Designing a minibinder against the acyl-CoA thioester hydrolase YciA

The target is bacterial YciA: MTDANTIHPRGTMILRTLAMPADTNPNGDIFGGWIMAQMDIAGGIMAKEIATGRIVTVAVNGMKFIRPVRVGDVVCCYGEVVKVGKTSITLHLQVWIKPLWQSSDTALRWQVTEADFTYVAIDDNGNKCLLEIAADIHLPPAGAS

The starting binder has 92 residues: DEEFKKALHDRLDFLLDGDVVLLTKEKIAFFIFLFQERYYGKPTKKSYRSEPDGDETTFIFKYDNDKDSFEVRLRLDPDGDFDLDFERKKKN

Predicted complex (target, then binder):
Amino acid sequence: MTDANTIHPRGTMILRTLAMPADTNPNGDIFGGWIMAQMDIAGGIMAKEIATGRIVTVAVNGMKFIRPVRVGDVVCCYGEVVKVGKTSITLHLQVWIKPLWQSSDTALRWQVTEADFTYVAIDDNGNKCLLEIAADIHLPPAGAS
Amino acid sequence: DEEFKKALHDRLDFLLDGDVVLLTKEKIAFFIFLFQERYYGKPTKKSYRSEPDGDETTFIFKYDNDKDSFEVRLRLDPDGDFDLDFERKKKN
Repeated sequence: MTDANTIHPRGTMILRTLAMPADTNPNGDIFGGWIMAQMDIAGGIMAKEIATGRIVTVAVNGMKFIRPVRVGDVVCCYGEVVKVGKTSITLHLQVWIKPLWQSSDTALRWQVTEADFTYVAIDDNGNKCLLEIAADIHLPPAGAS
Repeated sequence: DEEFKKALHDRLDFLLDGDVVLLTKEKIAFFIFLFQERYYGKPTKKSYRSEPDGDETTFIFKYDNDKDSFEVRLRLDPDGDFDLDFERKKKN
């Protein structure tokens, strides 16, 4: 393990929220489904910045729950583009927390979750269609894989 | 008290800073009260209200324990800027 301050989130911060008592499961832990929902919201925001049309989530791959989330933790979702296809966008998303009870002037954040989320473009009828990329977006080369 | 105000300000600055912050009035109140509980112990009474003023919103958080009454005022701009005031009164 490296120093805690040398490990940083991958990608850019997309959203920030707070883990609430209502988001706990019957055992009192923050519900993993709630965390996945925050990731999907964050991924949708980033994907909509890339695509100019309607998108929907179609796959979640490699989901890892690394650490628990507690009520009162500040939950931060980070993302970066992994792959852009003709009709799809795959993002690597990570969830990190900043616990309430630590000093606010420390850089201590803890990774709690990661996964790859894939979104596809859809038309007005709900059918898969070609991605229309927003101007000024830098993307990985298409079709190389 | 200055330690509390400074610490709360720093945490709010992190929490409220940013483009997409999914926070309701309820979440903000929960955060403030949780932070007060850490510094001043369990409440005997707590409440909050908000007062819109144009594009700004002022939150007033009242928190009592056995010894003191506390008030936090948070004025929040649409741009994410805020001002924080704190008052503590002894109950005898």

The site centres on the YciA strand carrying R16, T17 and L18, with which a binder loop pairs through its backbone. The binder's first helix lies against target V74, C76, K98 and L100, while its second covers target L18 and loop residues M20, P21, V71, L100 and W101. All structures and outcomes here are computed predictions, plausible but untested by experiment. Each design is made from, and compared with, the best one so far, called the reference.

1. With L15->Q and V21->I, the binder is predicted to rank below the reference. Binder L15, in the first helix, rests against target V74, whereas binder V21 in the loop only grazes target R16. The variant has no reliable pose to inspect. Putting an amide beside a valine is the likelier problem, but the substitutions cannot be separated, and both are dropped.

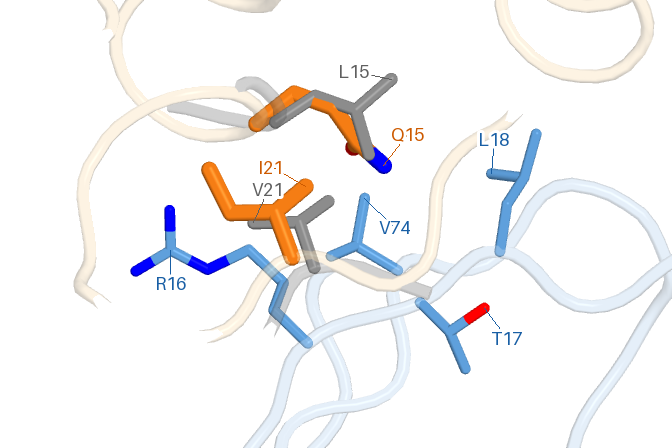
L15->Q and V21->I beside target R16, T17, L18 and V74, with old side chains gray, new ones orange and target residues blue. The close-ups each come from a single predicted structure, whose polar contacts are dashed; the description keeps to bonds found in a majority of the models.

2. Consider D17->Y with L22->S, which together leave predicted binding about the same. Both loop positions keep their backbone hydrogen bonds to target R16, and position 22 also keeps its bond to target T17. Binder S22 meets target L15 as binder V20 loses that contact. Bonds made by the main chain probably explain why such different side chains are tolerated. The reference stays.

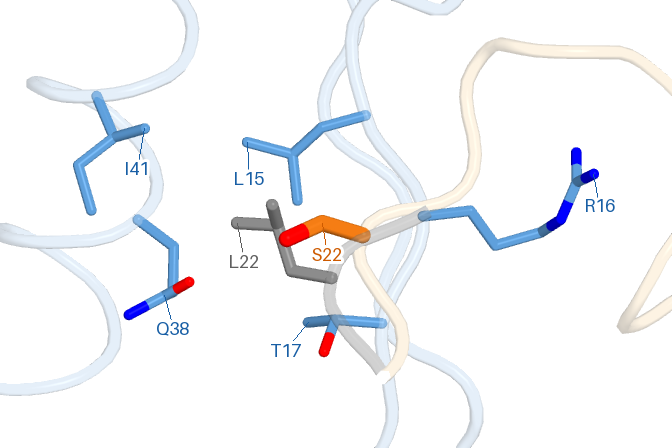
L22->S with target L15, R16, T17, Q38 and I41.

3. From what the model says, L15->H likely diminishes binding. Again the binder cannot be placed with confidence, but this time position 15 is isolated. Histidine is flatter and more polar than leucine, and is presumably a poorer partner for the methyl groups of target V74. Leucine is retained.

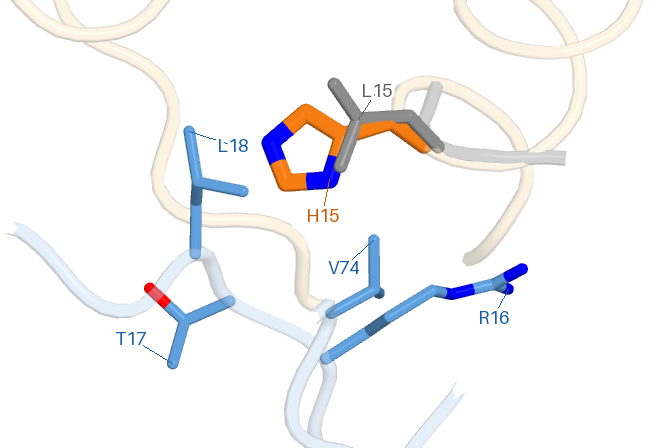
L15->H near target R16, T17, L18 and V74.

4. Once D17->G and V20->E are made, the binder is expected to grip about as tightly as the reference. Binder V20 lies against target L15 and I45; the glutamate contacts target I14 instead. Backbone bonds from both positions to target R16 survive, which may be why little changes. Elsewhere, binder R11 comes close to the similarly charged target K98. Neither substitution is kept.

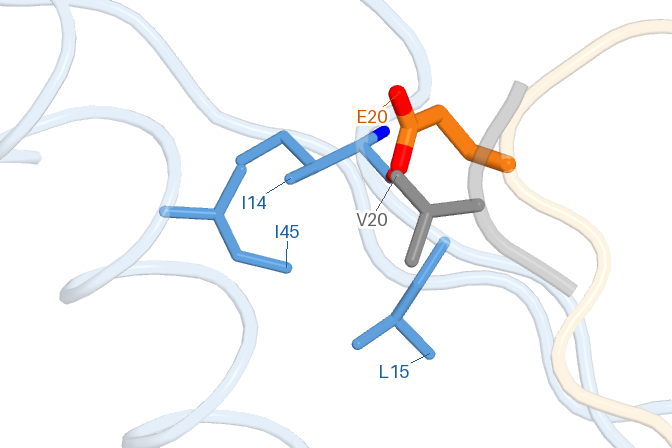
V20->E among target I14, L15 and I45.

5. With G18->Y and F31->Y, the modelled binder likely ranks alongside the reference. In the second helix, Y31 keeps the phenylalanine's contacts with target L18 and L100 and also reaches target V74. In the loop, G18 only brushes target R16, Y18 finds no lasting partner, and neighbouring binder D17 loses its backbone bond to that arginine. Gain and loss may cancel, and the starting design remains the reference.

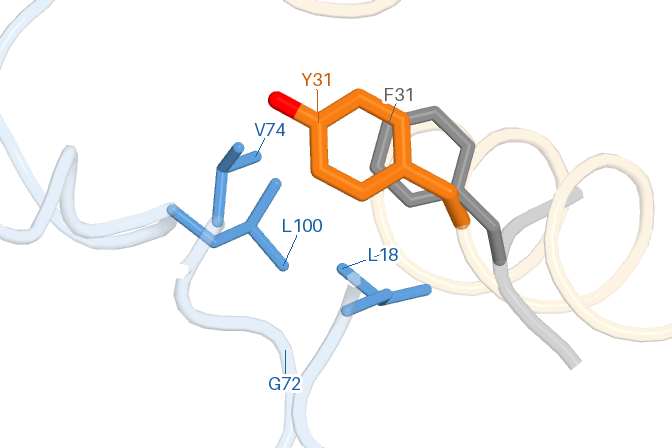
F31->Y with target L18, G72, V74 and L100.

6. Consider D17->K with F35->W, a pair predicted to improve binding. Binder K17 makes the same backbone bond to target R16 as the aspartate, and W35 sits against target L100 as the phenylalanine does. Binder R11 additionally contacts target K98. The larger indole may bury more of the leucine, but the contacts do not say which substitution helps. This design becomes the reference.

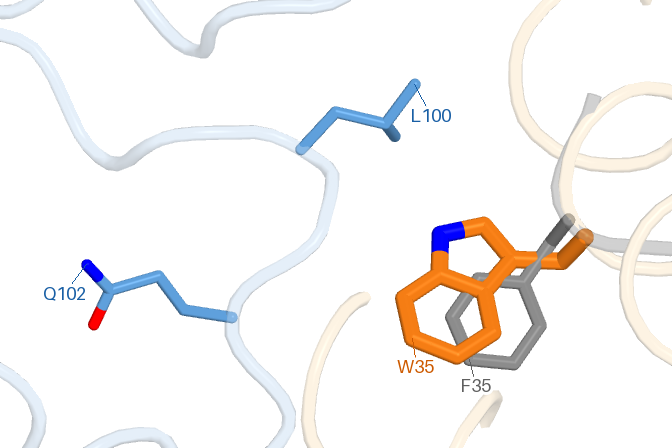
F35->W beside target L100 and Q102.

7. According to the model, F14->L likely weakens binding. In the reference, binder F14 nestles among target R16, V74, C76, K98 and R109, and its backbone bonds to that same R16. The variant yields no trustworthy pose. Since leucine is also hydrophobic, the inference is that this patch needs the ring's breadth to cover the small residues and the long stems of the basic ones. F14 stays.

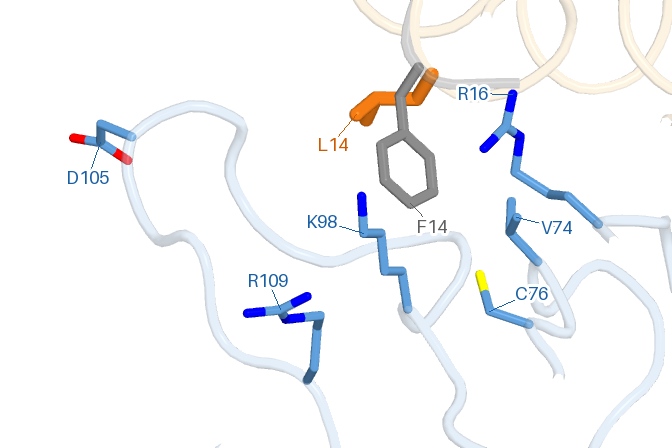
F14->L amid target R16, V74, C76, K98, D105 and R109.

8. Once R11->E and K27->Q are made, the binder is predicted to hold the target more tightly. Binder R11 lies against target K98 and L100 and bonds to the backbone of target P99 and L100; E11 trades all this for a salt bridge with the lysine. Binder Q27 preserves K27's hydrogen bonds to target T17 and the L18 backbone, and its contacts with target L18 and M20. Binder L23 also reaches target L18, and binder W35 shifts from target L100 to W101. Charge complementarity is an attractive explanation, though it is not tested alone. Both substitutions go forward.

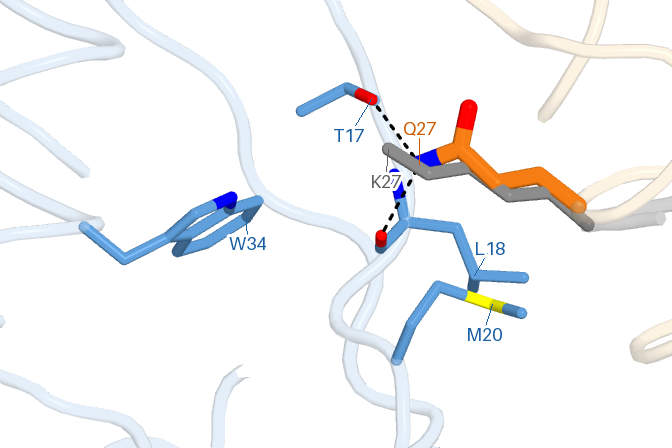
K27->Q with target T17, L18, M20 and W34.

9. With A7->R and D81->N, the binder is computed to rank above the reference. Binder A7, in the first helix, has no persistent contact, and the arginine merely skims target S104. Position 81, on a binder strand, does not engage the target in either form. Binder W35 regains target L100, but the contacts offer little explanation otherwise. Both are carried forward.

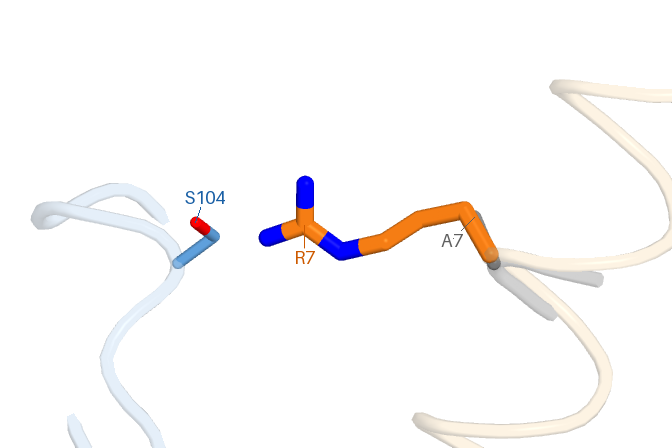
A7->R near target S104.

10. Consider Q27->Y with F30->L, which is predicted to worsen binding greatly. Binder Q27 hydrogen-bonds to target T17 and L18, while binder F30 covers target M20, P21 and V71. No dependable pose emerges for the variant. A bulky tyrosine probably cannot reproduce the bonds that lysine and glutamine both make, and leucine offers less surface than phenylalanine. Either could be responsible, and both are discarded.

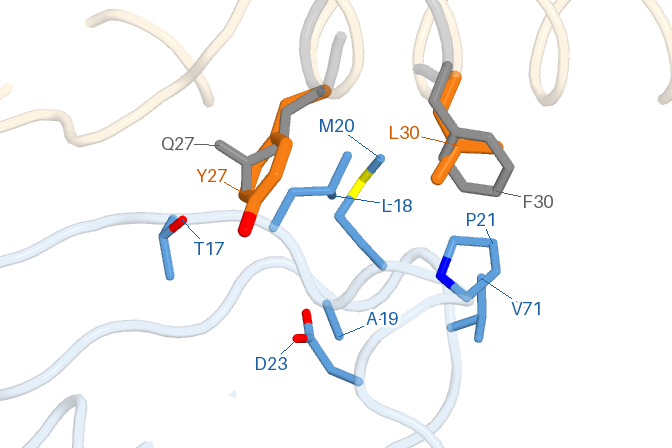
Q27->Y and F30->L by target T17, L18, M20, P21 and V71.

11. From the modelling, V20->T with R38->G likely diminishes binding. Binder T20 keeps the backbone pairing with target R16 and exchanges the valine's contact with target L15 for one with I14, whose backbone it also hydrogen-bonds. In the second helix, G38 loses the arginine's contact with target W101. That loss, or glycine's poor helix propensity, could account for the result, although the threonine cannot be cleared. The reference stands.

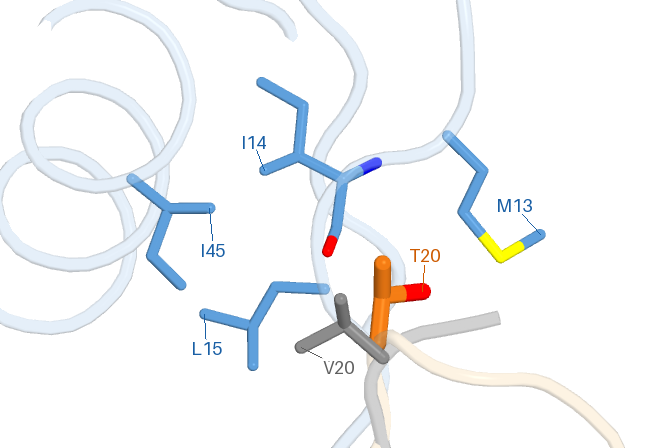
V20->T with target M13, I14, L15 and I45.

12. Once D19->P and V20->G are made, the binder is expected to grip more tightly than the reference. Binder D19 scarcely meets target R16, whereas P19 bonds to it through the backbone. G20 gives up the valine's contact with target L15 but stays paired with target R16. Binder G18 gains a backbone bond to that arginine as binder L15 loses one. A rigid proline followed by a pliable glycine may help the loop turn against the strand. The pair is adopted.

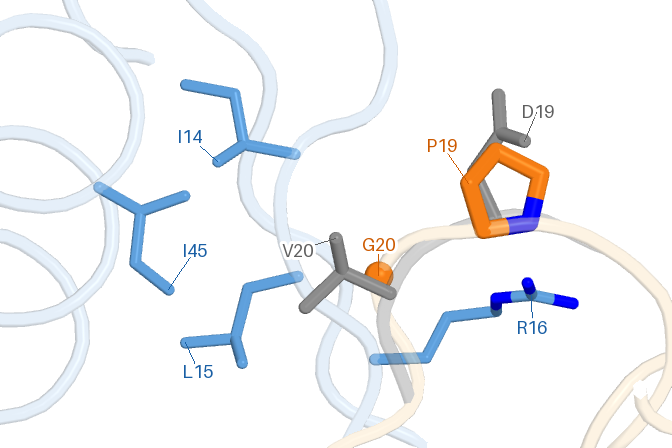
D19->P and V20->G beside target I14, L15, R16 and I45.

13. With L15->K, the binder is predicted to rank far below the reference. The lysine still lies against target V74, but its surroundings shift. Binder F31 moves from target L18 to L100, binder W35 loses target L100, and binder G18 loses its bond to target R16, which binder F14 now leans against. A charge on this nonpolar patch is probably costly, in keeping with the polar glutamine and histidine tried here. Leucine stays.

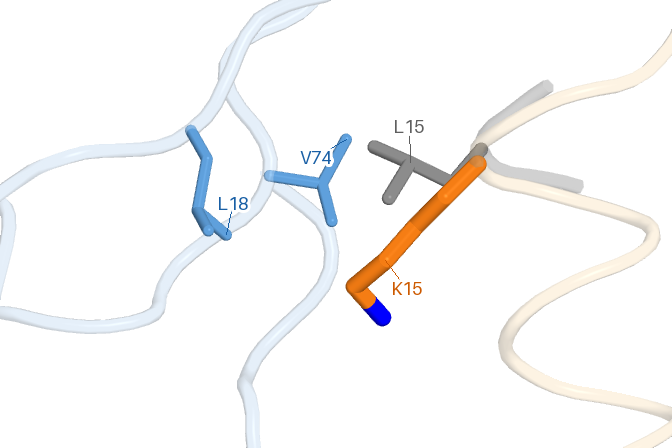
L15->K next to target L18 and V74.

14. Consider V21->E with R38->Y, which tends to worsen binding in the model. Y38 contacts target W101 as the arginine does. Binder V21 hardly reaches target R16, while E21 bonds to it through the backbone. Binder P19 now pairs with that arginine and meets target M13 and I14, but binder G20 and L22 lose their pairing, and L22 its bond to target T17. This slip in register is a plausible cause, though neither substitution is isolated. Neither is retained.

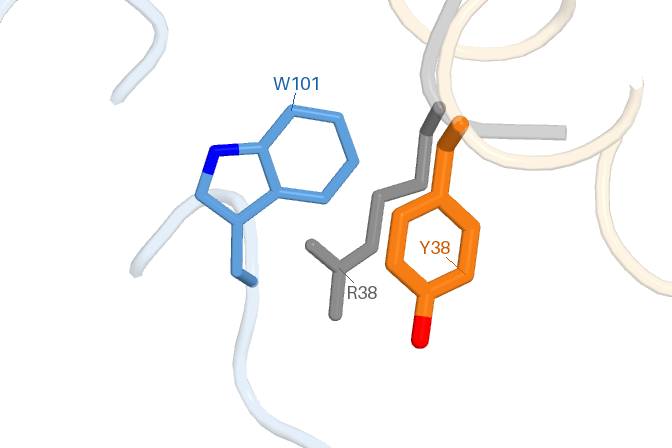
R38->Y beside target W101.

15. From what the model says, L22->R likely enhances binding. Like the leucine, binder R22 rests on target L15 and makes backbone bonds to target R16 and T17; elsewhere, binder G18 loses its bond to target R16. The contacts therefore do not explain the gain. Arginine's aliphatic stem may stand in for leucine while its charged tip better suits the solvent. This becomes the reference.

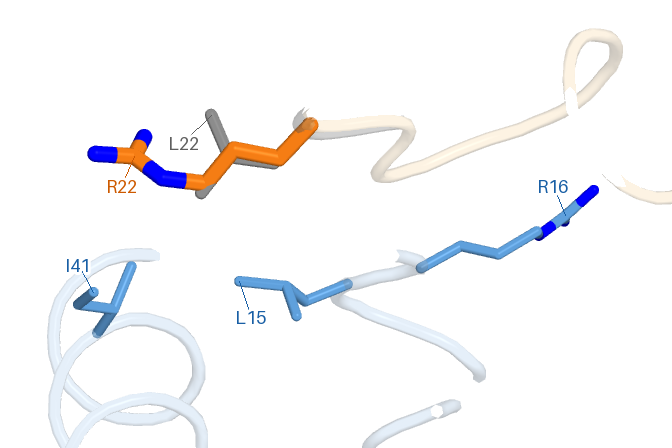
L22->R with target L15, R16 and I41.

16. Once L23->V and F31->Y are made, the predicted grip is about as tight as that of the reference. Binder V23 touches target T17 just as the leucine does. Y31 keeps the ring's contact with target L18 and adds target V74, as in design 5, again without evident benefit. Both changes are conservative, which fits the outcome, and the reference is unchanged.

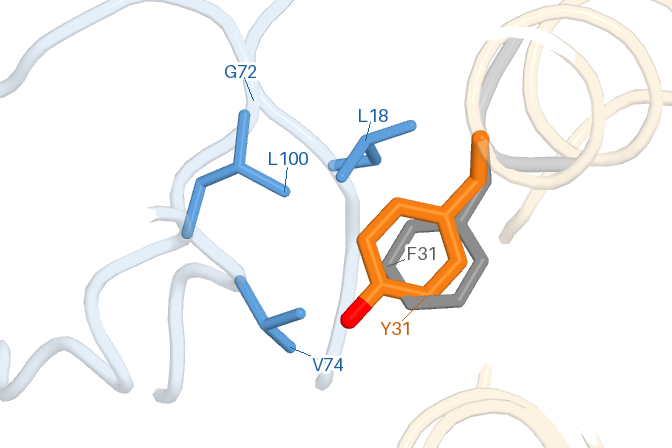
F31->Y among target L18, G72, V74 and L100.

The best binder overall is design 15, which is predicted to bind far better than the start and has a confidently modelled interface. It carries A7->R, R11->E, D17->K, D19->P, V20->G, L22->R, K27->Q, F35->W and D81->N.

Its sequence is: DEEFKKRLHDELDFLLKGPGVRLTKEQIAFFIFLWQERYYGKPTKKSYRSEPDGDETTFIFKYDNDKDSFEVRLRLDPDGNFDLDFERKKKN

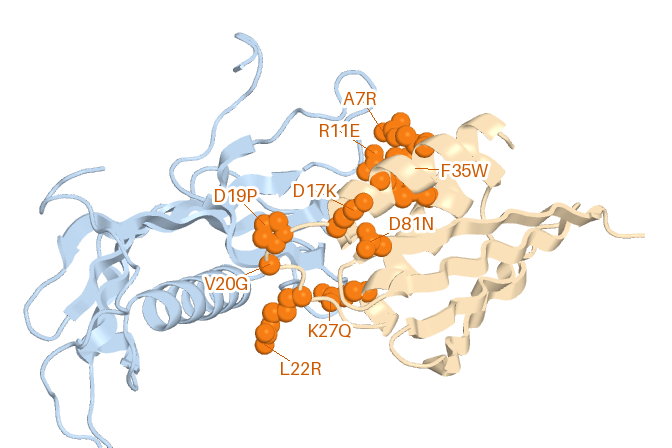
The whole final complex, with the target pale blue, the binder pale orange and side chains that differ from the start as orange spheres.

Against YciA, the predictions favor nonpolar helix faces on either side of a loop bonded to the target strand. In the binder's first helix, that means an aromatic ring at 14 over target V74, C76, K98 and R109, and leucine at 15 against target V74. An acid at 11 complements target K98, though its benefit is seen only together with binder Q27.

In the second helix, they favor a flexible hydrogen-bonding side chain at 27 for target T17 and L18, and aromatic rings at 30 and 31 for target M20, P21, V71 and L18. Binder L34 and W35 cover target L100, and binder R38 lies along target W101. The binder loop works mainly through its backbone, so positions 17, 20 and 22 accept varied side chains. The preferred version has K17, P19, G20 and R22, with 20 and 22 paired to target R16.

The clearest things to avoid are a polar or charged residue at binder position 15 and trading the ring at 14 for leucine. On the weaker evidence of paired substitutions, the predictions also disfavor a bulky ring at 27 with a smaller residue at 30, glycine at 38, and changes that pull the loop out of register with the target strand.